The target was a fimbrial protein from Serratia.

Target sequence: MQNRIIALAVFSALWAPSLPAAEVTISGRITATPCTVDASLNQTLDLGKVQRRDLLQAGTGSEWKAFSLTLNSCPPSTNRVTATFTGTPAPDDNKAFASSGTATGVALQLSNANSSLTLANNASLSVDIDKARKATFPLTARIYSPKGQSSAGSFISFVQVNLSYQ

Starting minibinder sequence: EEDLLEKAYLDFLKARKKLKKDDDDDDDDDDWYNASAVFFILPDDDEEEKKKLKKLIDKMEKEFKEQ

Folding the sequences together gives this model.
Amino acid sequence: MQNRIIALAVFSALWAPSLPAAEVTISGRITATPCTVDASLNQTLDLGKVQRRDLLQAGTGSEWKAFSLTLNSCPPSTNRVTATFTGTPAPDDNKAFASSGTATGVALQLSNANSSLTLANNASLSVDIDKARKATFPLTARIYSPKGQSSAGSFISFVQVNLSYQ
Amino acid sequence: EEDLLEKAYLDFLKARKKLKKDDDDDDDDDDWYNASAVFFILPDDDEEEKKKLKKLIDKMEKEFKEQ
Repeated sequence: MQNRIIALAVFSALWAPSLPAAEVTISGRITATPCTVDASLNQTLDLGKVQRRDLLQAGTGSEWKAFSLTLNSCPPSTNRVTATFTGTPAPDDNKAFASSGTATGVALQLSNANSSLTLANNASLSVDIDKARKATFPLTARIYSPKGQSSAGSFISFVQVNLSYQ
Repeated sequence: EEDLLEKAYLDFLKARKKLKKDDDDDDDDDDWYNASAVFFILPDDDEEEKKKLKKLIDKMEKEFKEQ
């Protein structure tokens, strides 16, 4: 069984210095106070080392690695959170995300935890807020070779996650 | 705050250093991928902030490839 490591992308939002206007907290909850993002959510998901021989055939990939994005302290006016995932589509498969690393022919597959929904560019996933005022997005990811004939090297993919509140 | 932008860039630099280190180690060469995904989470659905972050990501992707 492959070990599971939870890692998260961290946003140091360059928007925070301009938030004096957002701190006005618009009356009537038009800009509902966001949930607090756990610091660990804005960090790198380490997919580890993956053998090239596991990625030589088209459509093969590494083991899926489960992780989650968790939001805390969700305000009482919020019942549901939607995450929208945005990134550069992979050239070999527009349902996966491109890498900026030195490895070629490989892409990031992102999915919900039970793999029933592929999270391609601009895809969304919604969750309800639990009794502890948390929202958790259960996810899984792997690297894979859409067309095969991949090359070894580093793999890094960047995914932007935008949150909206209902 | 400019500190939050700097934090995002510093996190990028850490990820880049980790991948270059693993790529250069004597861990049995050539046939391995060192793989990471970096998620940048915006707490709001603000179009202006999305554009600014997209530009930052594009810059970081370009800098990663140039190294």

All structures and binding outcomes described here were predicted by computation, and none was tested by experiment.

Engineered into the starting design, the E61D edit was predicted to preserve binding. E61, in the binder's second helix, had rested against target S100 and F158. The shorter aspartate gave up that packing and formed a hydrogen bond to S100, apparently an even exchange. The starting design remained the running best.

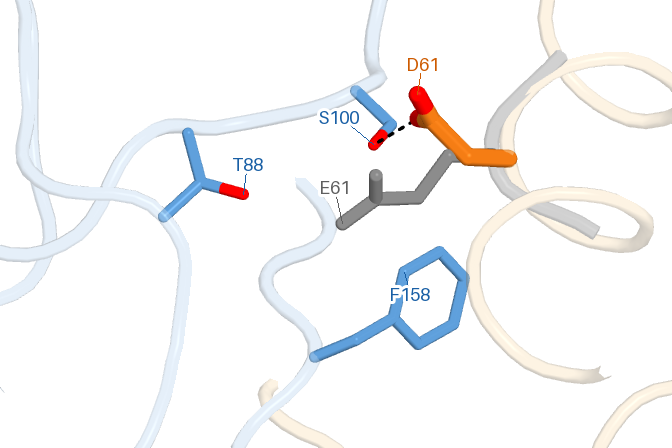
E61D is shown with target T88, S100 and F158, with the old side chain in gray, the new one in orange and target residues in blue. These views use one predicted model apiece and draw its polar contacts as dashes; some don't hold up in repeat predictions, and the text doesn't count them.

The next step modeled S36Y, which appeared to leave predicted binding unaffected. Position 36 lay in the binder's strand, where its backbone hydrogen-bonded to target F155 and S157. Tyrosine kept those bonds and reached target D46, while binder D44 took over from L42 against target N162. The added contacts brought no net gain, and serine was retained.

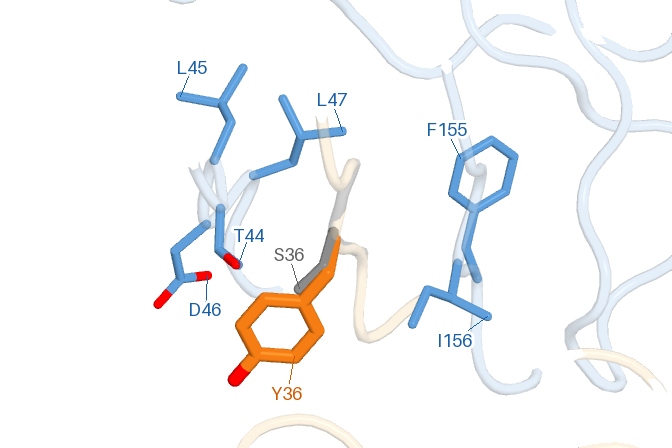
S36Y is shown with target T44, L45, D46, L47, F155 and I156.

Binding was evaluated for L56Y, which neither helped nor hurt in the prediction. Neither side chain at this second-helix position made lasting contact with the target. Elsewhere, binder P43 met target V37 and binder L42 left target N162, but the edit was not kept.

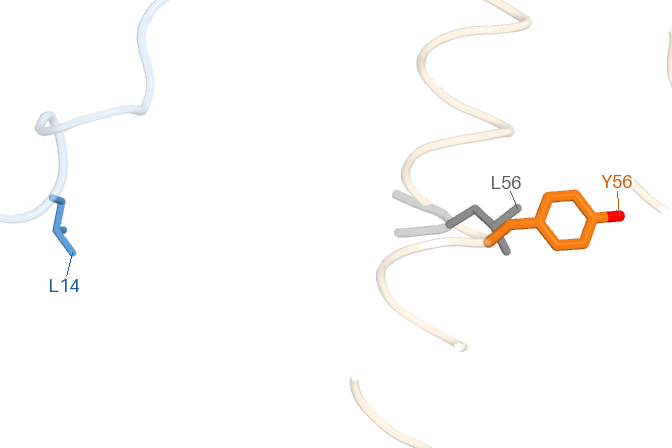
L56Y is shown with target L14.

Following Y33I, the complex was predicted to be more stable. Near the start of the binder's strand, tyrosine had touched target V50, Q51, R52, L55, A103, V106, I143, S151 and A152, and had hydrogen-bonded to S150 and S151. Isoleucine kept only the backbone bond to V50 and the packing against A103, I143, S151 and A152, while binder F64 gained contact with target S154. The lost contacts did not explain the gain, but a compact, β-branched residue may have suited both the strand and this largely nonpolar pocket. This design became the running best.

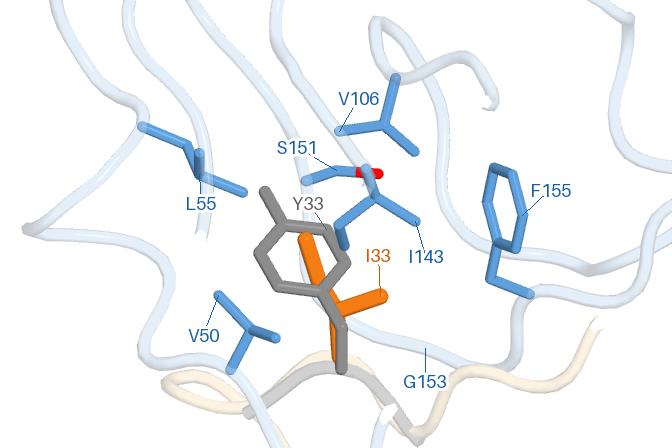
Y33I is shown with target V50, L55, V106, I143, S151, G153 and F155.

Introduced into the running best, L42W preserved predicted binding. At the far end of the strand, leucine had lain against target Q160, V161 and N162. Tryptophan lost this packing, but its backbone bonded to target L163 as well as V161. Backbone pairing seemed to matter more here than side-chain bulk, and the edit was set aside.

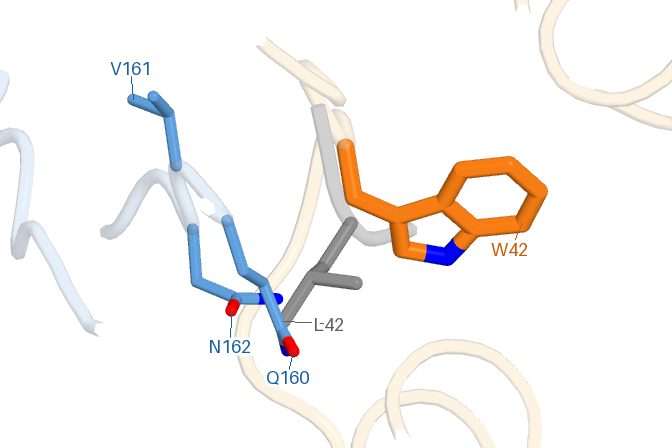
L42W is shown with target Q160, V161 and N162.

L42T was modeled next and also appeared to leave binding unaffected. Like tryptophan, the small, polar threonine shed leucine's packing and made backbone bonds to target V161 and L163. That such different residues gave the same result suggested a permissive position. Leucine stayed.

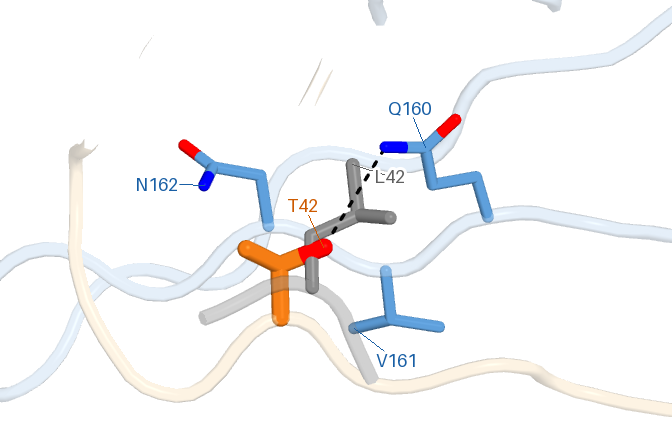
L42T is shown with target Q160, V161 and N162.

Binding was evaluated for D30F/A37T/F39L/K65M, which together neither helped nor hurt the predicted interaction. In the loop before the strand, F30 lost the aspartate's faint contact with target R52 and A152. Within the strand, T37 stayed against target L108 and added a hydrogen bond to S157, whereas L39 kept target F67 and V161 but no longer reached L45, L110 or V159. In the second helix, M65 touched target S100 as lysine had. Gains and losses may have canceled, but the edits could not be judged separately, and none was carried forward.

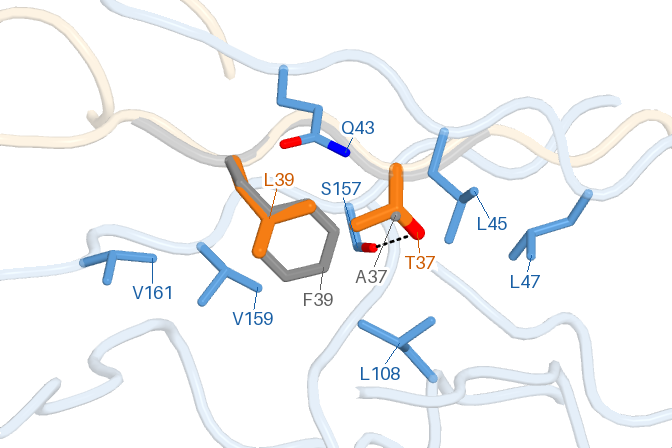
F39L and A37T are shown with target Q43, L45, L47, L108, S157, V159 and V161.

Following D31E, the modeled complex was about equally stable. This loop residue, just ahead of the strand, held target R52 through a backbone hydrogen bond. Lengthening the acidic side chain kept that bond and added nothing, so the running best was unchanged.

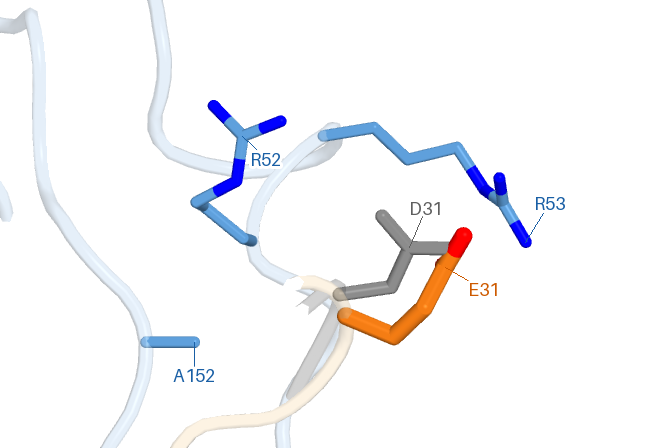
D31E is shown with target R52, R53 and A152.

Engineered into the running best, D26E was predicted to preserve binding. The position lay in the binder's acidic loop, and neither aspartate nor glutamate engaged the target consistently. The edit conserved the charge and was not adopted.

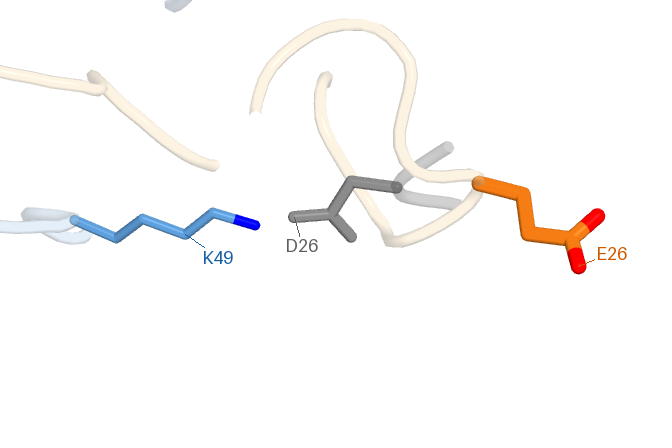
D26E is shown with target K49.

The following step modeled K50M, which appeared to have no effect on predicted binding. Lysine, in the second helix, had only grazed target N162, whereas the uncharged methionine settled against it. A nonpolar contact with a polar amide probably offered little, and lysine was retained.

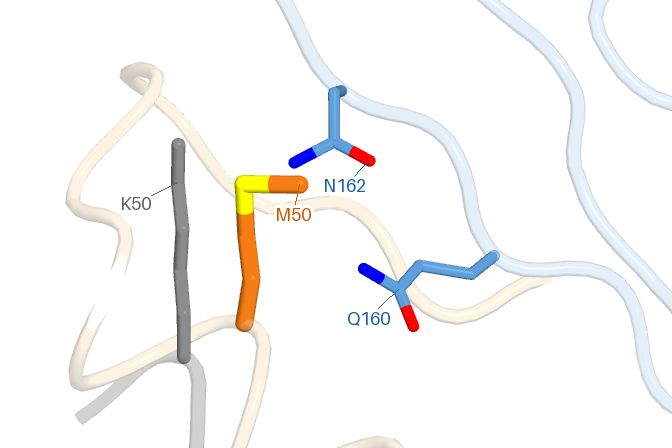
K50M is shown with target Q160 and N162.

Binding was evaluated for D31Y, which was predicted to be neither a help nor a hindrance. Tyrosine kept the backbone bond to target R52 and added both packing and hydrogen bonds with Q51 and R53. These contacts may have been too exposed to contribute much, since polar groups at a surface can bond to water instead. The edit was not kept.

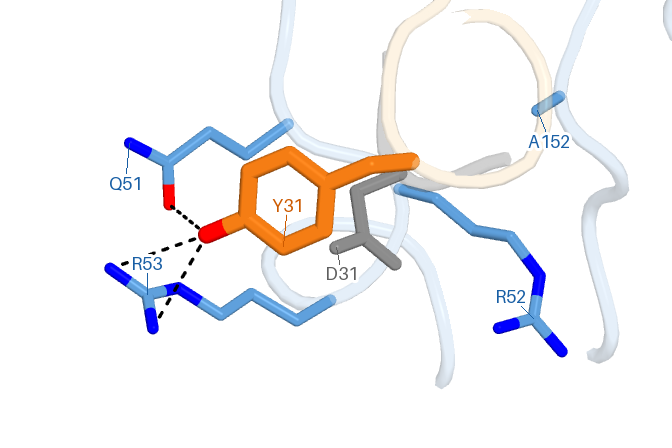
D31Y is shown with target Q51, R52, R53 and A152.

Following D30P, the predicted stability of the complex was about the same. The loop aspartate had brushed target R52 and A152, and proline brushed only A152. Removing the charge and restricting the backbone at this marginal contact made no evident difference, and the running best stood.

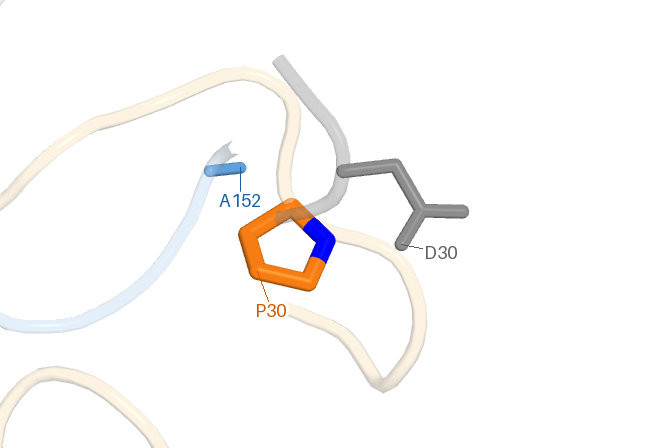
D30P is shown with target A152.

Placed in the running best, K50N maintained predicted binding. Asparagine replaced the lysine's glancing contact with hydrogen bonds to target Q160 and N162. Although amides pair well, this polar option did no better than methionine had, suggesting that the binder's position 50 contributed little. Lysine again stayed.

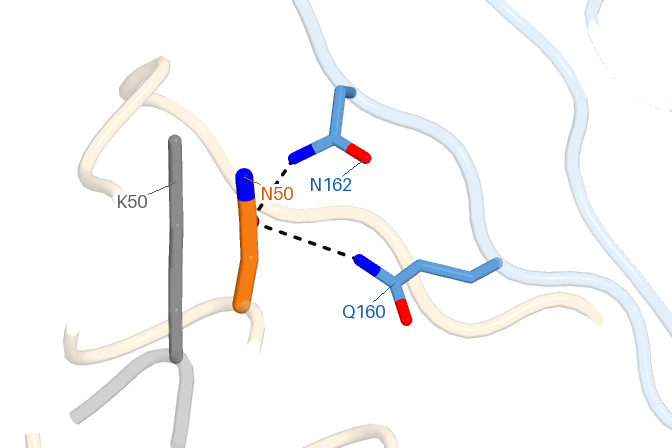
K50N is shown with target Q160 and N162.

F64M was then modeled, and it appeared to enhance predicted binding. Near the end of the second helix, phenylalanine had contacted target S100, G101, S154 and I156. Methionine kept S100 and I156 and traded the others for F158. In addition, binder L19 reached target S154 and binder E61 hydrogen-bonded to target T88, while binder K65 left S100. The flexible side chain may have fitted the nonpolar patch at I156 and F158 better than a rigid ring. The edit was carried forward in a new running best.

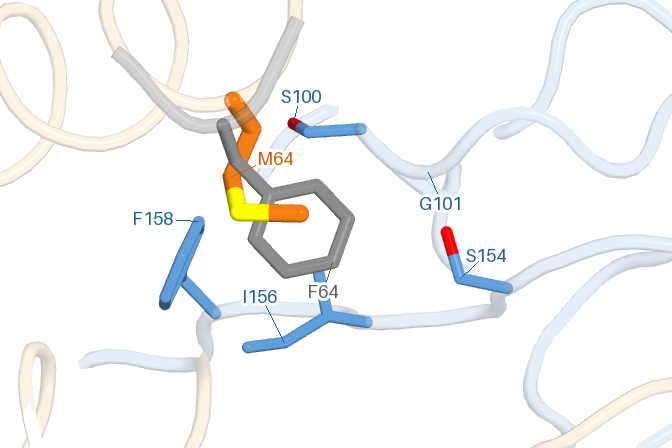
F64M is shown with target S100, G101, S154, I156 and F158.

Binding was evaluated for D31N, which neither helped nor hurt in the model. The neutral amide kept the backbone bond to target R52, as every residue tried here had, while binder I41 lost contact with target L69. A negative charge therefore seemed unnecessary at this position, despite the nearby target arginines. The edit was not adopted at this step.

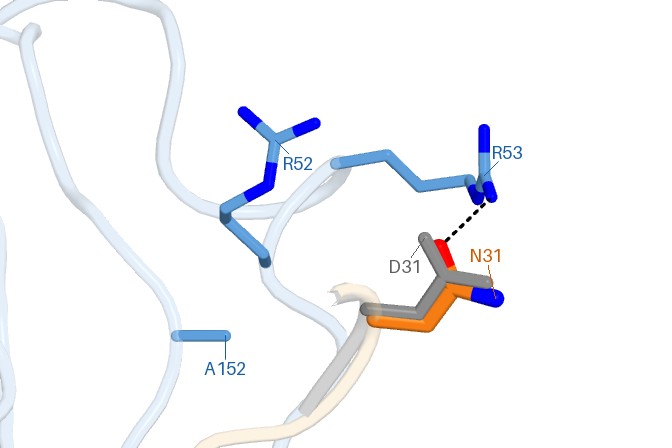
D31N is shown with target R52, R53 and A152.

Following E1A/F39L/L42A/L53H, the complex was predicted to be less stable. The binder's first residue was away from the target in both forms. In the strand, L39 retained target L45, F67 and V161 but lost L110 and V159, and A42 kept its backbone bond to V161 but not to L163. The neighboring binder P43 also lost its bond to target Y165. In the second helix, H53 only skimmed target Q160, against which leucine had rested. Thinner packing and a loosened strand end were plausible causes, but no single edit could be blamed, particularly as F39L had been tolerated in another combination. The set was rejected.

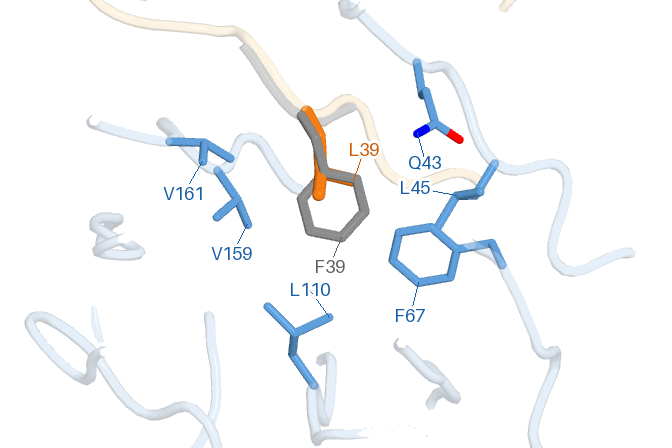
F39L is shown with target Q43, L45, F67, L110, V159 and V161.

Engineered into the running best, F40Q greatly loosened predicted binding. In the binder's strand, phenylalanine had lain against target N42 and F158. Glutamine kept the backbone bonds to V159 and V161 but made neither side-chain contact. Binder L19, F39 and I41 also lost their contacts with target I156, V161 and L69, respectively, which new contacts from binder K7 and L42 did not offset. The polar amide probably could not replace an aromatic ring as cover for F158, and backbone pairing alone appeared insufficient. Phenylalanine was retained.

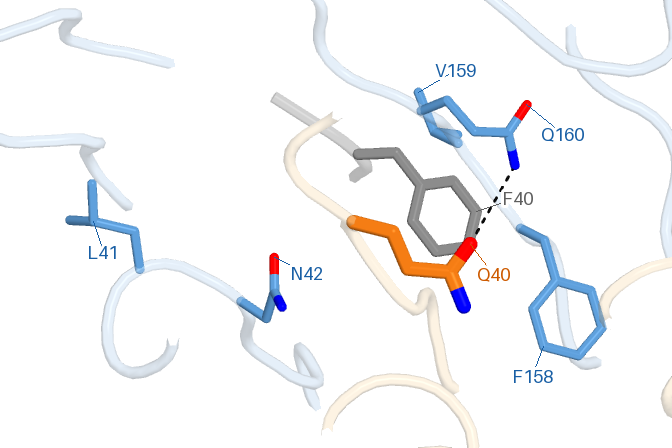
F40Q is shown with target L41, N42, F158, V159 and Q160.

The next step modeled V38L, which appeared to enhance predicted binding by a large margin. Valine sat on the same face of the strand as binder F40, against target I156 and F158, with backbone bonds to S157 and V159. Leucine preserved all of these and also reached target T44, although binder N34 lost contact with target K49. The longer nonpolar side chain probably filled the space between the flanking target strands more completely. This design became the running best.

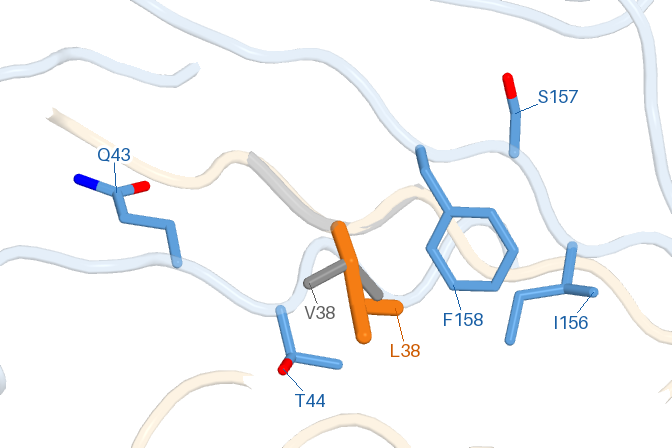
V38L is shown with target Q43, T44, I156, S157 and F158.

Binding was evaluated for D30G/D31N/S36L/D45P, which together helped the predicted interaction. G30 and N31 kept the loop's backbone bonds to target R52. In the strand, L36 remained paired with target F155 and S157 and added contact with D46. Beyond the strand, P45 rested against target N162, where aspartate had only grazed L163. Binder I41 also gained target N42, and binder D44 gained target P34 and Y165. Closer seating of the strand's end or the reduced negative charge may have contributed, but no edit could be credited individually. D31N alone had been neutral earlier, as had a contact with D46 made by S36Y. The whole set was carried forward.

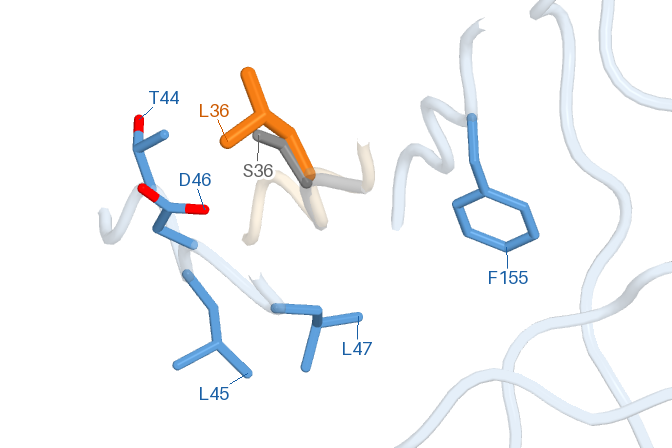
S36L is shown with target T44, L45, D46, L47 and F155.

This design was the best overall, combining D30G/D31N/Y33I/S36L/V38L/D45P/F64M. It was predicted to bind far better than the starting design, and its interface was modeled with confidence.

Final minibinder sequence: EEDLLEKAYLDFLKARKKLKKDDDDDDDDGNWINALALFFILPDPDEEEKKKLKKLIDKMEKEMKEQ

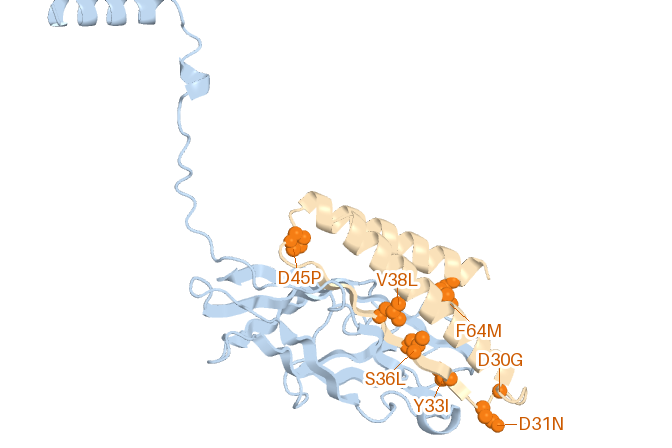
The whole final complex is shown with the target in pale blue, the binder in pale orange and the side chains that differ from the start as orange spheres.

Overall, the predictions favored a binder whose strand, residues 32 to 42, paired through its backbone with target Q43 to V50 on one side and G153 to L163 on the other. One face of that strand carried nonpolar side chains into the groove between them. Compact isoleucine was preferred to tyrosine at binder position 33, near target A103 and I143. Binder A35 and A37 lay against target L47 and L108, F39 reached target F67, L110 and V159, and I41 met target L69 and L163. Of these, positions 35 and 41 were never varied, and 37 and 39 changed only in combinations, so their requirements were less certain.

The largest predicted effects arose on the opposite face, around target I156 and F158. This patch favored leucine over valine at binder position 38, phenylalanine over glutamine at 40, and methionine over phenylalanine at 64 in the adjoining helix. The predictions argued against a polar replacement at 40 and against trimming 39 and 42 while also placing histidine at 53. Single edits at binder positions 26, 30, 31, 36, 42, 50, 56 and 61 changed little, even when they added hydrogen bonds. The modeled target rewarded well-fitted nonpolar side chains on a fully paired strand more than additional polar contacts at the margins.